# Side-chain requirements for a nanobody against a leucine-rich repeat protein

The target was a leucine-rich repeat domain-containing protein from Lachnospiraceae, and the sequence used may represent a single domain. The binding site lay mainly near its C-terminus, across a helix, a loop and a strand.

Target sequence: MSDQLNEIGDRAFFGCGSLDLLIIPDSVTKIGQDAFTGTNKQFIIQCSFGSYAEEYARKNKIKYQLV

Starting nanobody (VHH): EVQLQASGGGLVQAGGSLRLSCAASGRTYSILRMAWFRQAPGKEREFVTAIDWSDGDTSYTDSVKGRFTISRDNAKNTVYLEMNSLKPEDTAVYYCATSNVYDPDTSRLSRSYAYWGQGTQVTVSS

Folding the sequences together gives this model.
Amino acid sequence: MSDQLNEIGDRAFFGCGSLDLLIIPDSVTKIGQDAFTGTNKQFIIQCSFGSYAEEYARKNKIKYQLV
Amino acid sequence: EVQLQASGGGLVQAGGSLRLSCAASGRTYSILRMAWFRQAPGKEREFVTAIDWSDGDTSYTDSVKGRFTISRDNAKNTVYLEMNSLKPEDTAVYYCATSNVYDPDTSRLSRSYAYWGQGTQVTVSS
Repeated sequence: MSDQLNEIGDRAFFGCGSLDLLIIPDSVTKIGQDAFTGTNKQFIIQCSFGSYAEEYARKNKIKYQLV
Repeated sequence: EVQLQASGGGLVQAGGSLRLSCAASGRTYSILRMAWFRQAPGKEREFVTAIDWSDGDTSYTDSVKGRFTISRDNAKNTVYLEMNSLKPEDTAVYYCATSNVYDPDTSRLSRSYAYWGQGTQVTVSS
């Protein structure tokens, strides 16, 4: 993801079964409805400690790794 | 890197109590979960308990529920395992481990933990 990206839209990665990993930068402060619904079981978000992406992933029970 | 130092083991009579500590150092801001595993002689390493670093959620294997309590001290980057009503079958080397991955489906699996302590021996006599 670009460091200048500030949001991920509704359904942006909906049904992306080939998406294994997404690095979400600290600049992202909004993630839309169903953005990652239907991604594969191995999908993981990489994000920074204390980022919006971390809070979002934990709240939505999406696998993530701190980088 | 994260380095883990487990301590507090010893010899105790059945029905007794013991408190283990696991202190973390290094890249401690990357800790998401800390867990205790144990390995009895001749057996495979098994999950005992874990605590999520951010929200404090805990999980326990069934055989220790109601007897063991995991807790944390974020200021010291340390977790504790308070073990009460100890039984001879609790005899094992207790290992602490940590993960920088949040995975709601695999928190009890040893492969989900990247860093491991050397372990501390707990022996419960009958």

Residues are numbered sequentially along each chain, without an antibody numbering scheme. Initially, the binder's CDR1 rested on target Y64 and L66, CDR2 met R58 on the target helix, and CDR3 followed the target from K61 to L66. All structures and binding effects described here were inferred by computation, and none was measured. Each design was compared with its parent, the best sequence up to that point.

## The flanks of the site

The first design carried S30→M in CDR1, where serine had only grazed target L66. Predicted affinity rose, and this design became the parent. Methionine settled against L66, suggesting that its longer, nonpolar side chain covered surface that serine could hardly reach. The gain came despite the loss of binder D55's salt bridge to target R58 and binder P104's contact with target K61.

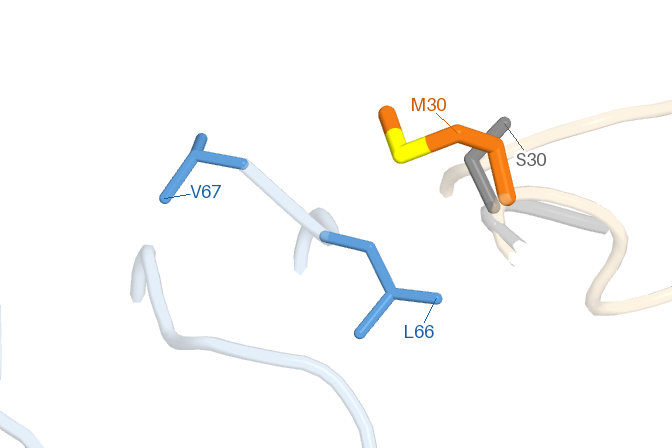
S30→M near target L66 and V67, with the old side chain in gray, the new one in orange and target residues in blue. Each close-up shows one of several predicted models, with close polar atoms joined by dashes; only those that persist from model to model count as bonds in the text.

S54→Q/V101→W replaced a CDR2 serine hydrogen-bonded to target R58 and a CDR3 valine lying against target Q65. The pair was predicted to weaken binding and was dropped. Q54 touched R58 and hydrogen-bonded to it and to target E54, W101 stayed on Q65, and binder P104 regained target K61. These contacts did not explain the decline, nor could either substitution be singled out.

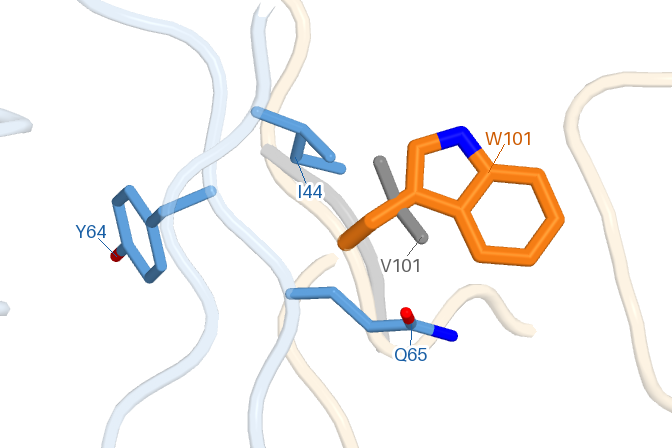
V101→W beside target I44, Y64 and Q65.

In CDR3, D103→N neutralized an aspartate that lay against target K63 and formed a salt bridge with it. Predicted affinity was essentially unchanged, so the parent was retained. Asparagine still touched K63 without the bridge, implying that the charge pair contributed little.

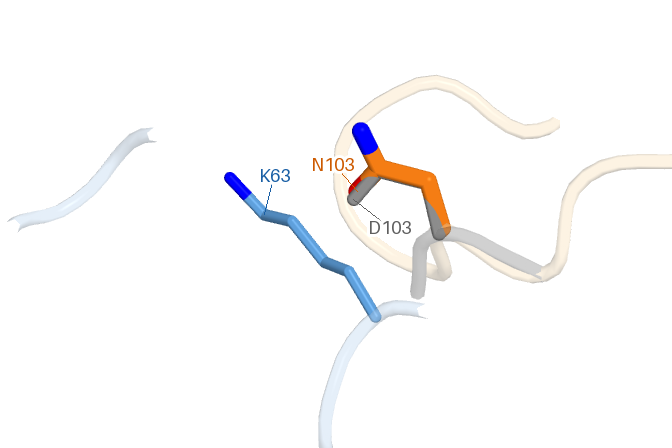
D103→N next to target K63.

D103→Y exchanged the same partner of K63 for an aromatic residue. The substitution was predicted to be harmless but offered no advantage and was not kept. Tyrosine rested on K63, binder V101 and P104 also reached that lysine, and P104 recovered target K61. The position appeared tolerant of changes in both size and charge.

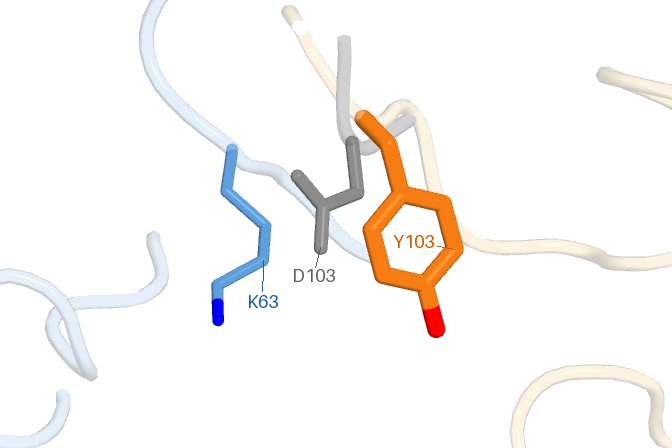
D103→Y next to target K63.

## The hydrophobic patch and the helix

L32→F enlarged the CDR1 leucine seated on target Y64 and L66. Predicted affinity fell sharply, and leucine was retained. The complex could not be modelled reliably, leaving no contacts to interpret, although a rigid ring may have been too bulky for this space.

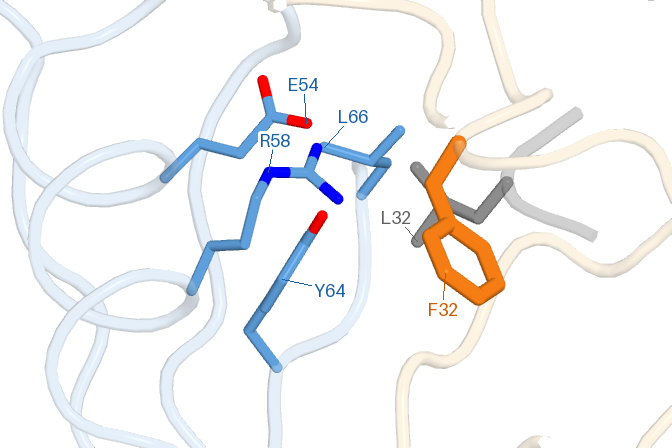
L32→F with target E54, R58, Y64 and L66.

S54→I removed the CDR2 hydroxyl that hydrogen-bonded to target R58. This design was superior by the score and became the parent. Isoleucine lay against R58, and the salt bridge from binder D55 returned. Arginine has a hydrocarbon stem beneath its charged tip, so a nonpolar neighbour may have steadied it for pairing with the nearby aspartates.

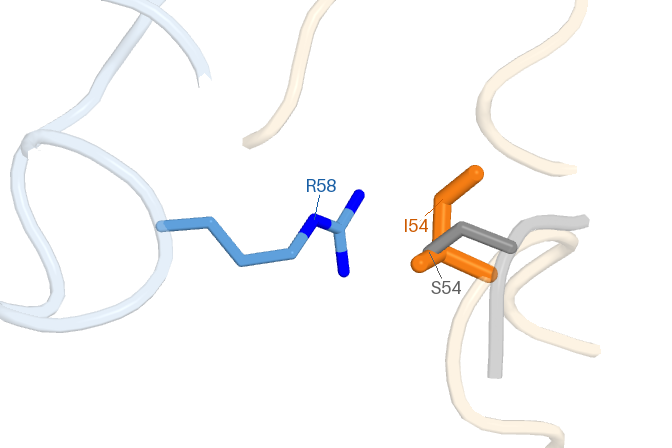
S54→I beside target R58.

## Backbone pairing along the strand

N100→G removed the side chain of a CDR3 residue that hydrogen-bonded to the backbone of target L66 through both its main chain and its amide. The substitution was expected to reduce affinity greatly and was discarded. No dependable binding geometry emerged, perhaps because glycine both lacked the amide and made the loop more flexible.

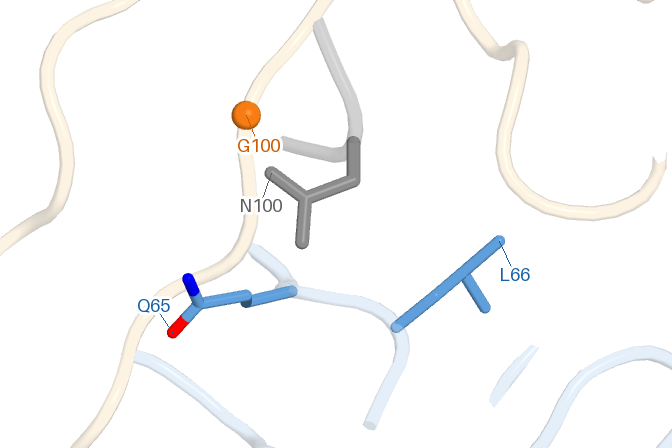
N100→G, superimposed on the parent's pose, with target Q65 and L66.

D55→W/N100→Y put aromatic residues in place of a salt-bridge partner of target R58 and the asparagine bonded to target L66. The result was far inferior by the score, and the parent stood. The binder's placement was uncertain. Lost polar bonds or added bulk at either position could have been responsible.

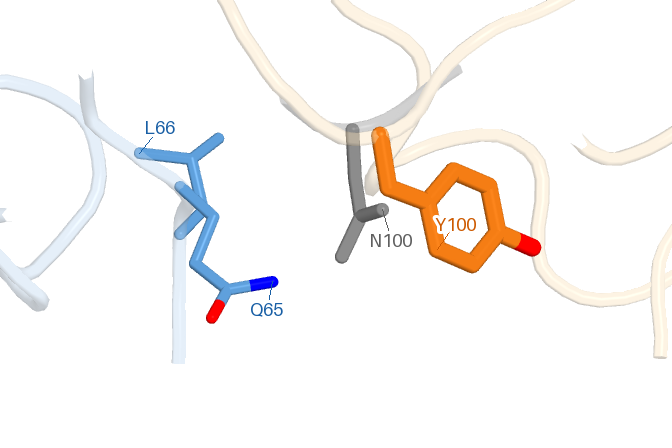
N100→Y near target Q65 and L66.

N100→D preserved the shape of that L66-bound asparagine while making it acidic. Predicted affinity fell, and the design was set aside. The main-chain hydrogen bond survived, but the side-chain bond did not. Asparagine can donate a hydrogen bond to a backbone carbonyl whereas charged aspartate cannot, which suggested a need for a compact donor here.

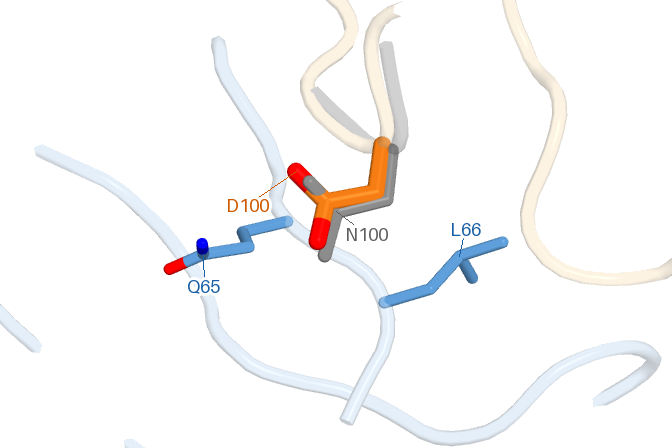
N100→D near target Q65 and L66.

## The acidic contacts and the CDR3 side chains

D52→L/D103→A replaced the aspartates paired with target R58 and K63, respectively. Together they were predicted to be very harmful, and neither substitution was kept. L52 made no lasting contact, binder I54 lost R58, and A103 still touched K63. Given the earlier tolerance at position 103, losing D52 was the likelier cause, though this design did not isolate it.

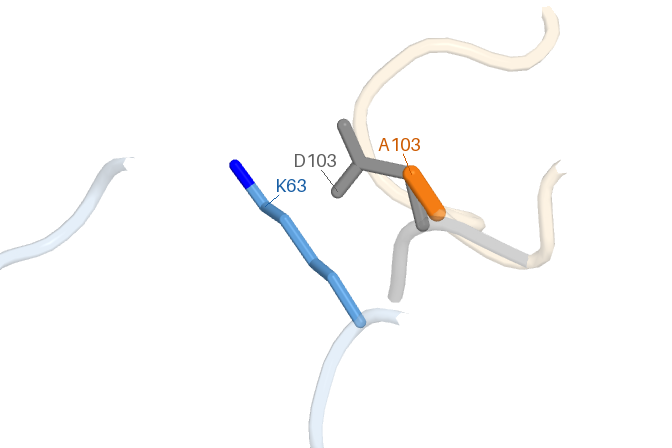
D103→A beside target K63.

D55→T/V101→L altered the other aspartate bridging to target R58, along with the valine on target Q65. This combination was expected to reduce affinity and was not carried forward. Threonine only brushed R58, while leucine kept Q65 and reached target I44. The lost salt bridge may have outweighed the added packing, or leucine may itself have fitted poorly.

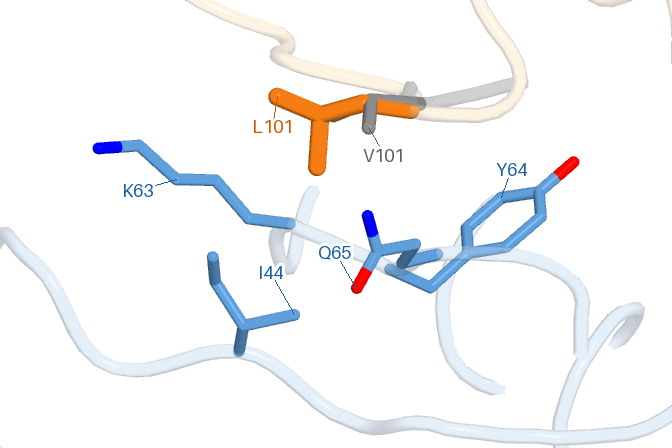
V101→L with target I44, K63, Y64 and Q65.

V101→I/R108→E changed the valine on Q65 and a CDR3 arginine with no persistent target contact. The pair was predicted to strengthen binding, and both substitutions entered the parent. I101 remained on Q65 and E108 made no stable contact, so the contacts did not explain the gain. Isoleucine kept the β-branching that suits a strand, and glutamate may have eased repulsion from this basic site, but their contributions could not be separated.

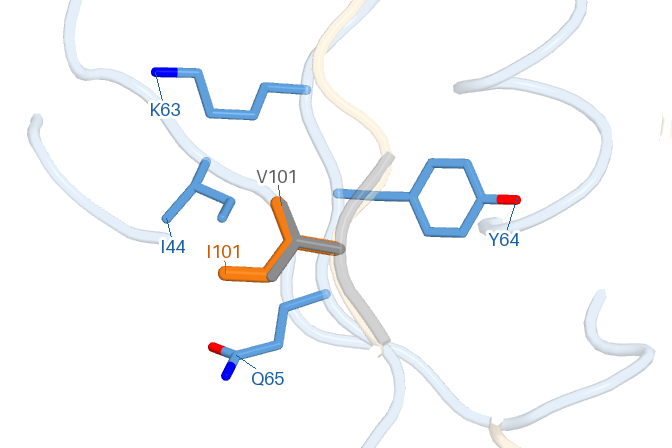
V101→I with target I44, K63, Y64 and Q65.

D52→E lengthened a CDR2 salt-bridge partner of target R58 by one methylene group. The design was inferior by the score, so aspartate stayed. Glutamate failed to engage the target consistently, and binder D55 also lost its bridge to R58. Charge alone seemed insufficient without the geometry of the shorter side chain.

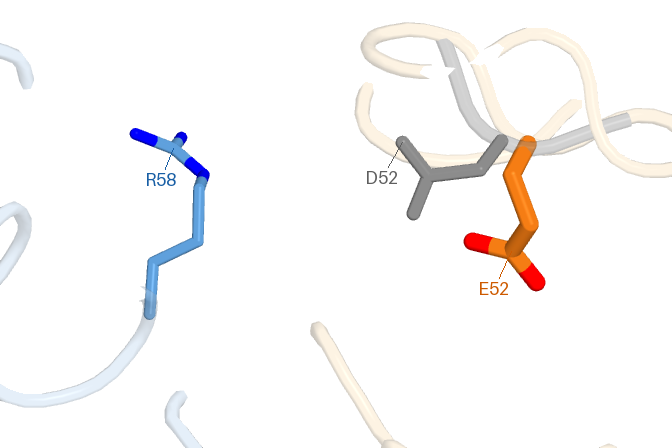
D52→E near target R58.

## The surroundings of target Y64 and the outer CDR3

L32→F was applied to the current parent, in which leucine still lay on target Y64 and L66. Predicted affinity dropped steeply, and the substitution was rejected. Phenylalanine contacted target R58 instead, while binder M30 lost target L66 and V67, and binder Y102 lost R58. The ring apparently could not take leucine's place without disturbing its neighbours.

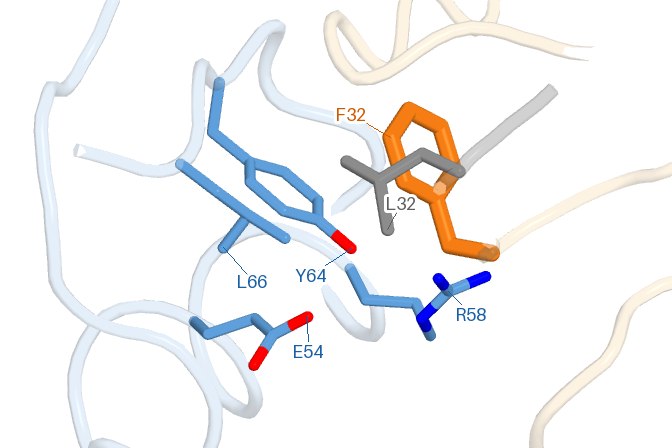
L32→F shown with target E54, R58, Y64 and L66.

Y102→P/D103→P replaced adjacent CDR3 residues. The tyrosine had touched target R58, K61, I62 and Y64 and paired with the Y64 backbone, while the aspartate had bridged to target K63. The substitutions were predicted to weaken binding severely and were not kept. No trustworthy pose was obtained. Proline lacks a backbone NH and restricts the chain, so strand pairing was probably lost along with the aromatic packing, although neither proline was tested alone.

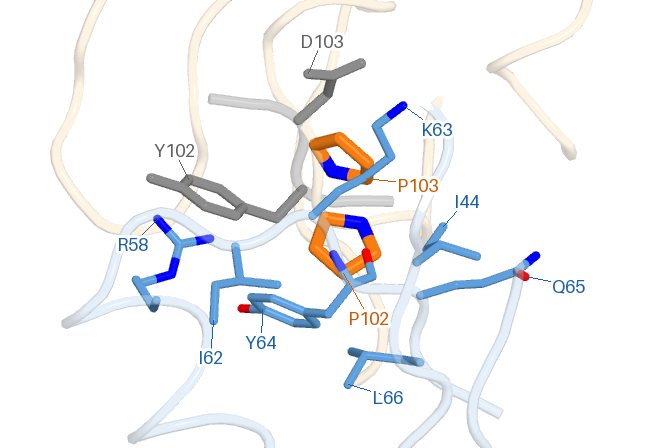
Y102→P/D103→P, superimposed on the parent's pose, with target residues including R58, I62, K63 and Y64.

R111→D reversed the charge of a CDR3 residue that had no sustained contact with the target. Predicted affinity stayed about level, and the parent was retained. Aspartate likewise found no stable partner, suggesting that extra negative charge was not helpful everywhere.

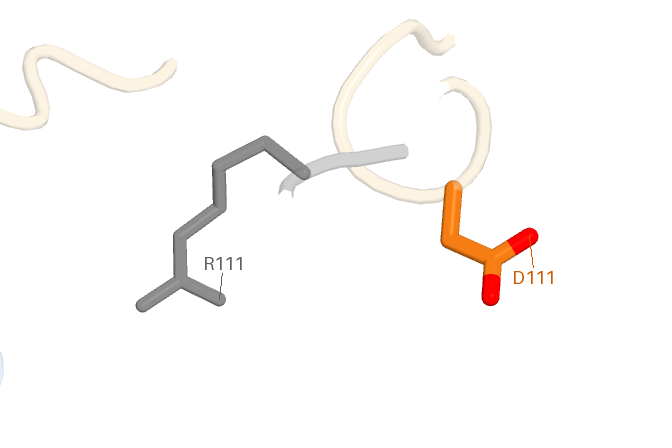
R111→D, with the parent laid onto the new pose and no target residue near enough to draw.

## What the target favored

The best design carried S30→M/S54→I/V101→I/R108→E. Its predicted affinity was far above that of the starting nanobody, and its interface was modelled with confidence.

Final sequence: EVQLQASGGGLVQAGGSLRLSCAASGRTYMILRMAWFRQAPGKEREFVTAIDWIDGDTSYTDSVKGRFTISRDNAKNTVYLEMNSLKPEDTAVYYCATSNIYDPDTSELSRSYAYWGQGTQVTVSS

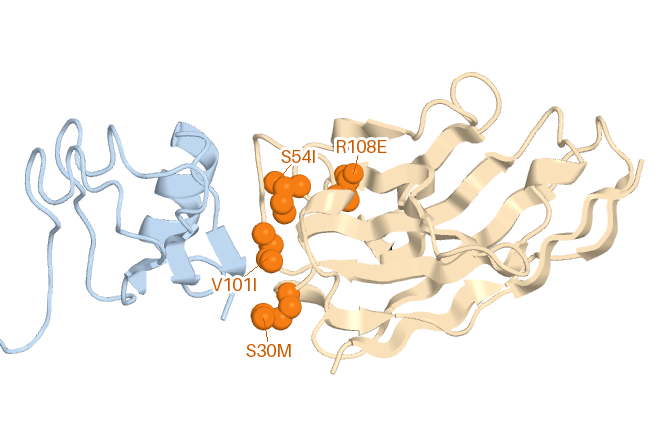
The final complex, with the target in pale blue, the binder in pale orange and the substituted side chains as orange spheres.

The predictions favored a CDR3 paired with the backbone of target Y64 and L66. Along this binder loop, N100 supplied a compact hydrogen-bond donor, I101 a β-branched side chain against target Q65, and Y102 an aromatic ring spanning helix, loop and strand. In CDR1, they favored flexible, nonpolar M30 over target L66 and V67 and aliphatic L32 on Y64 and L66, with binder Y29 also resting on target F49. Target R58 was best served by the binder's short acidic D52 and D55 beside hydrophobic I54.

Binder positions 103 and 111 tolerated the single substitutions tried. The predictions argued against phenylalanine at 32, a longer acid at 52 and replacement of N100. Less directly, since these came only in pairs, they also disfavored removing either CDR2 charge or placing prolines at 102 and 103.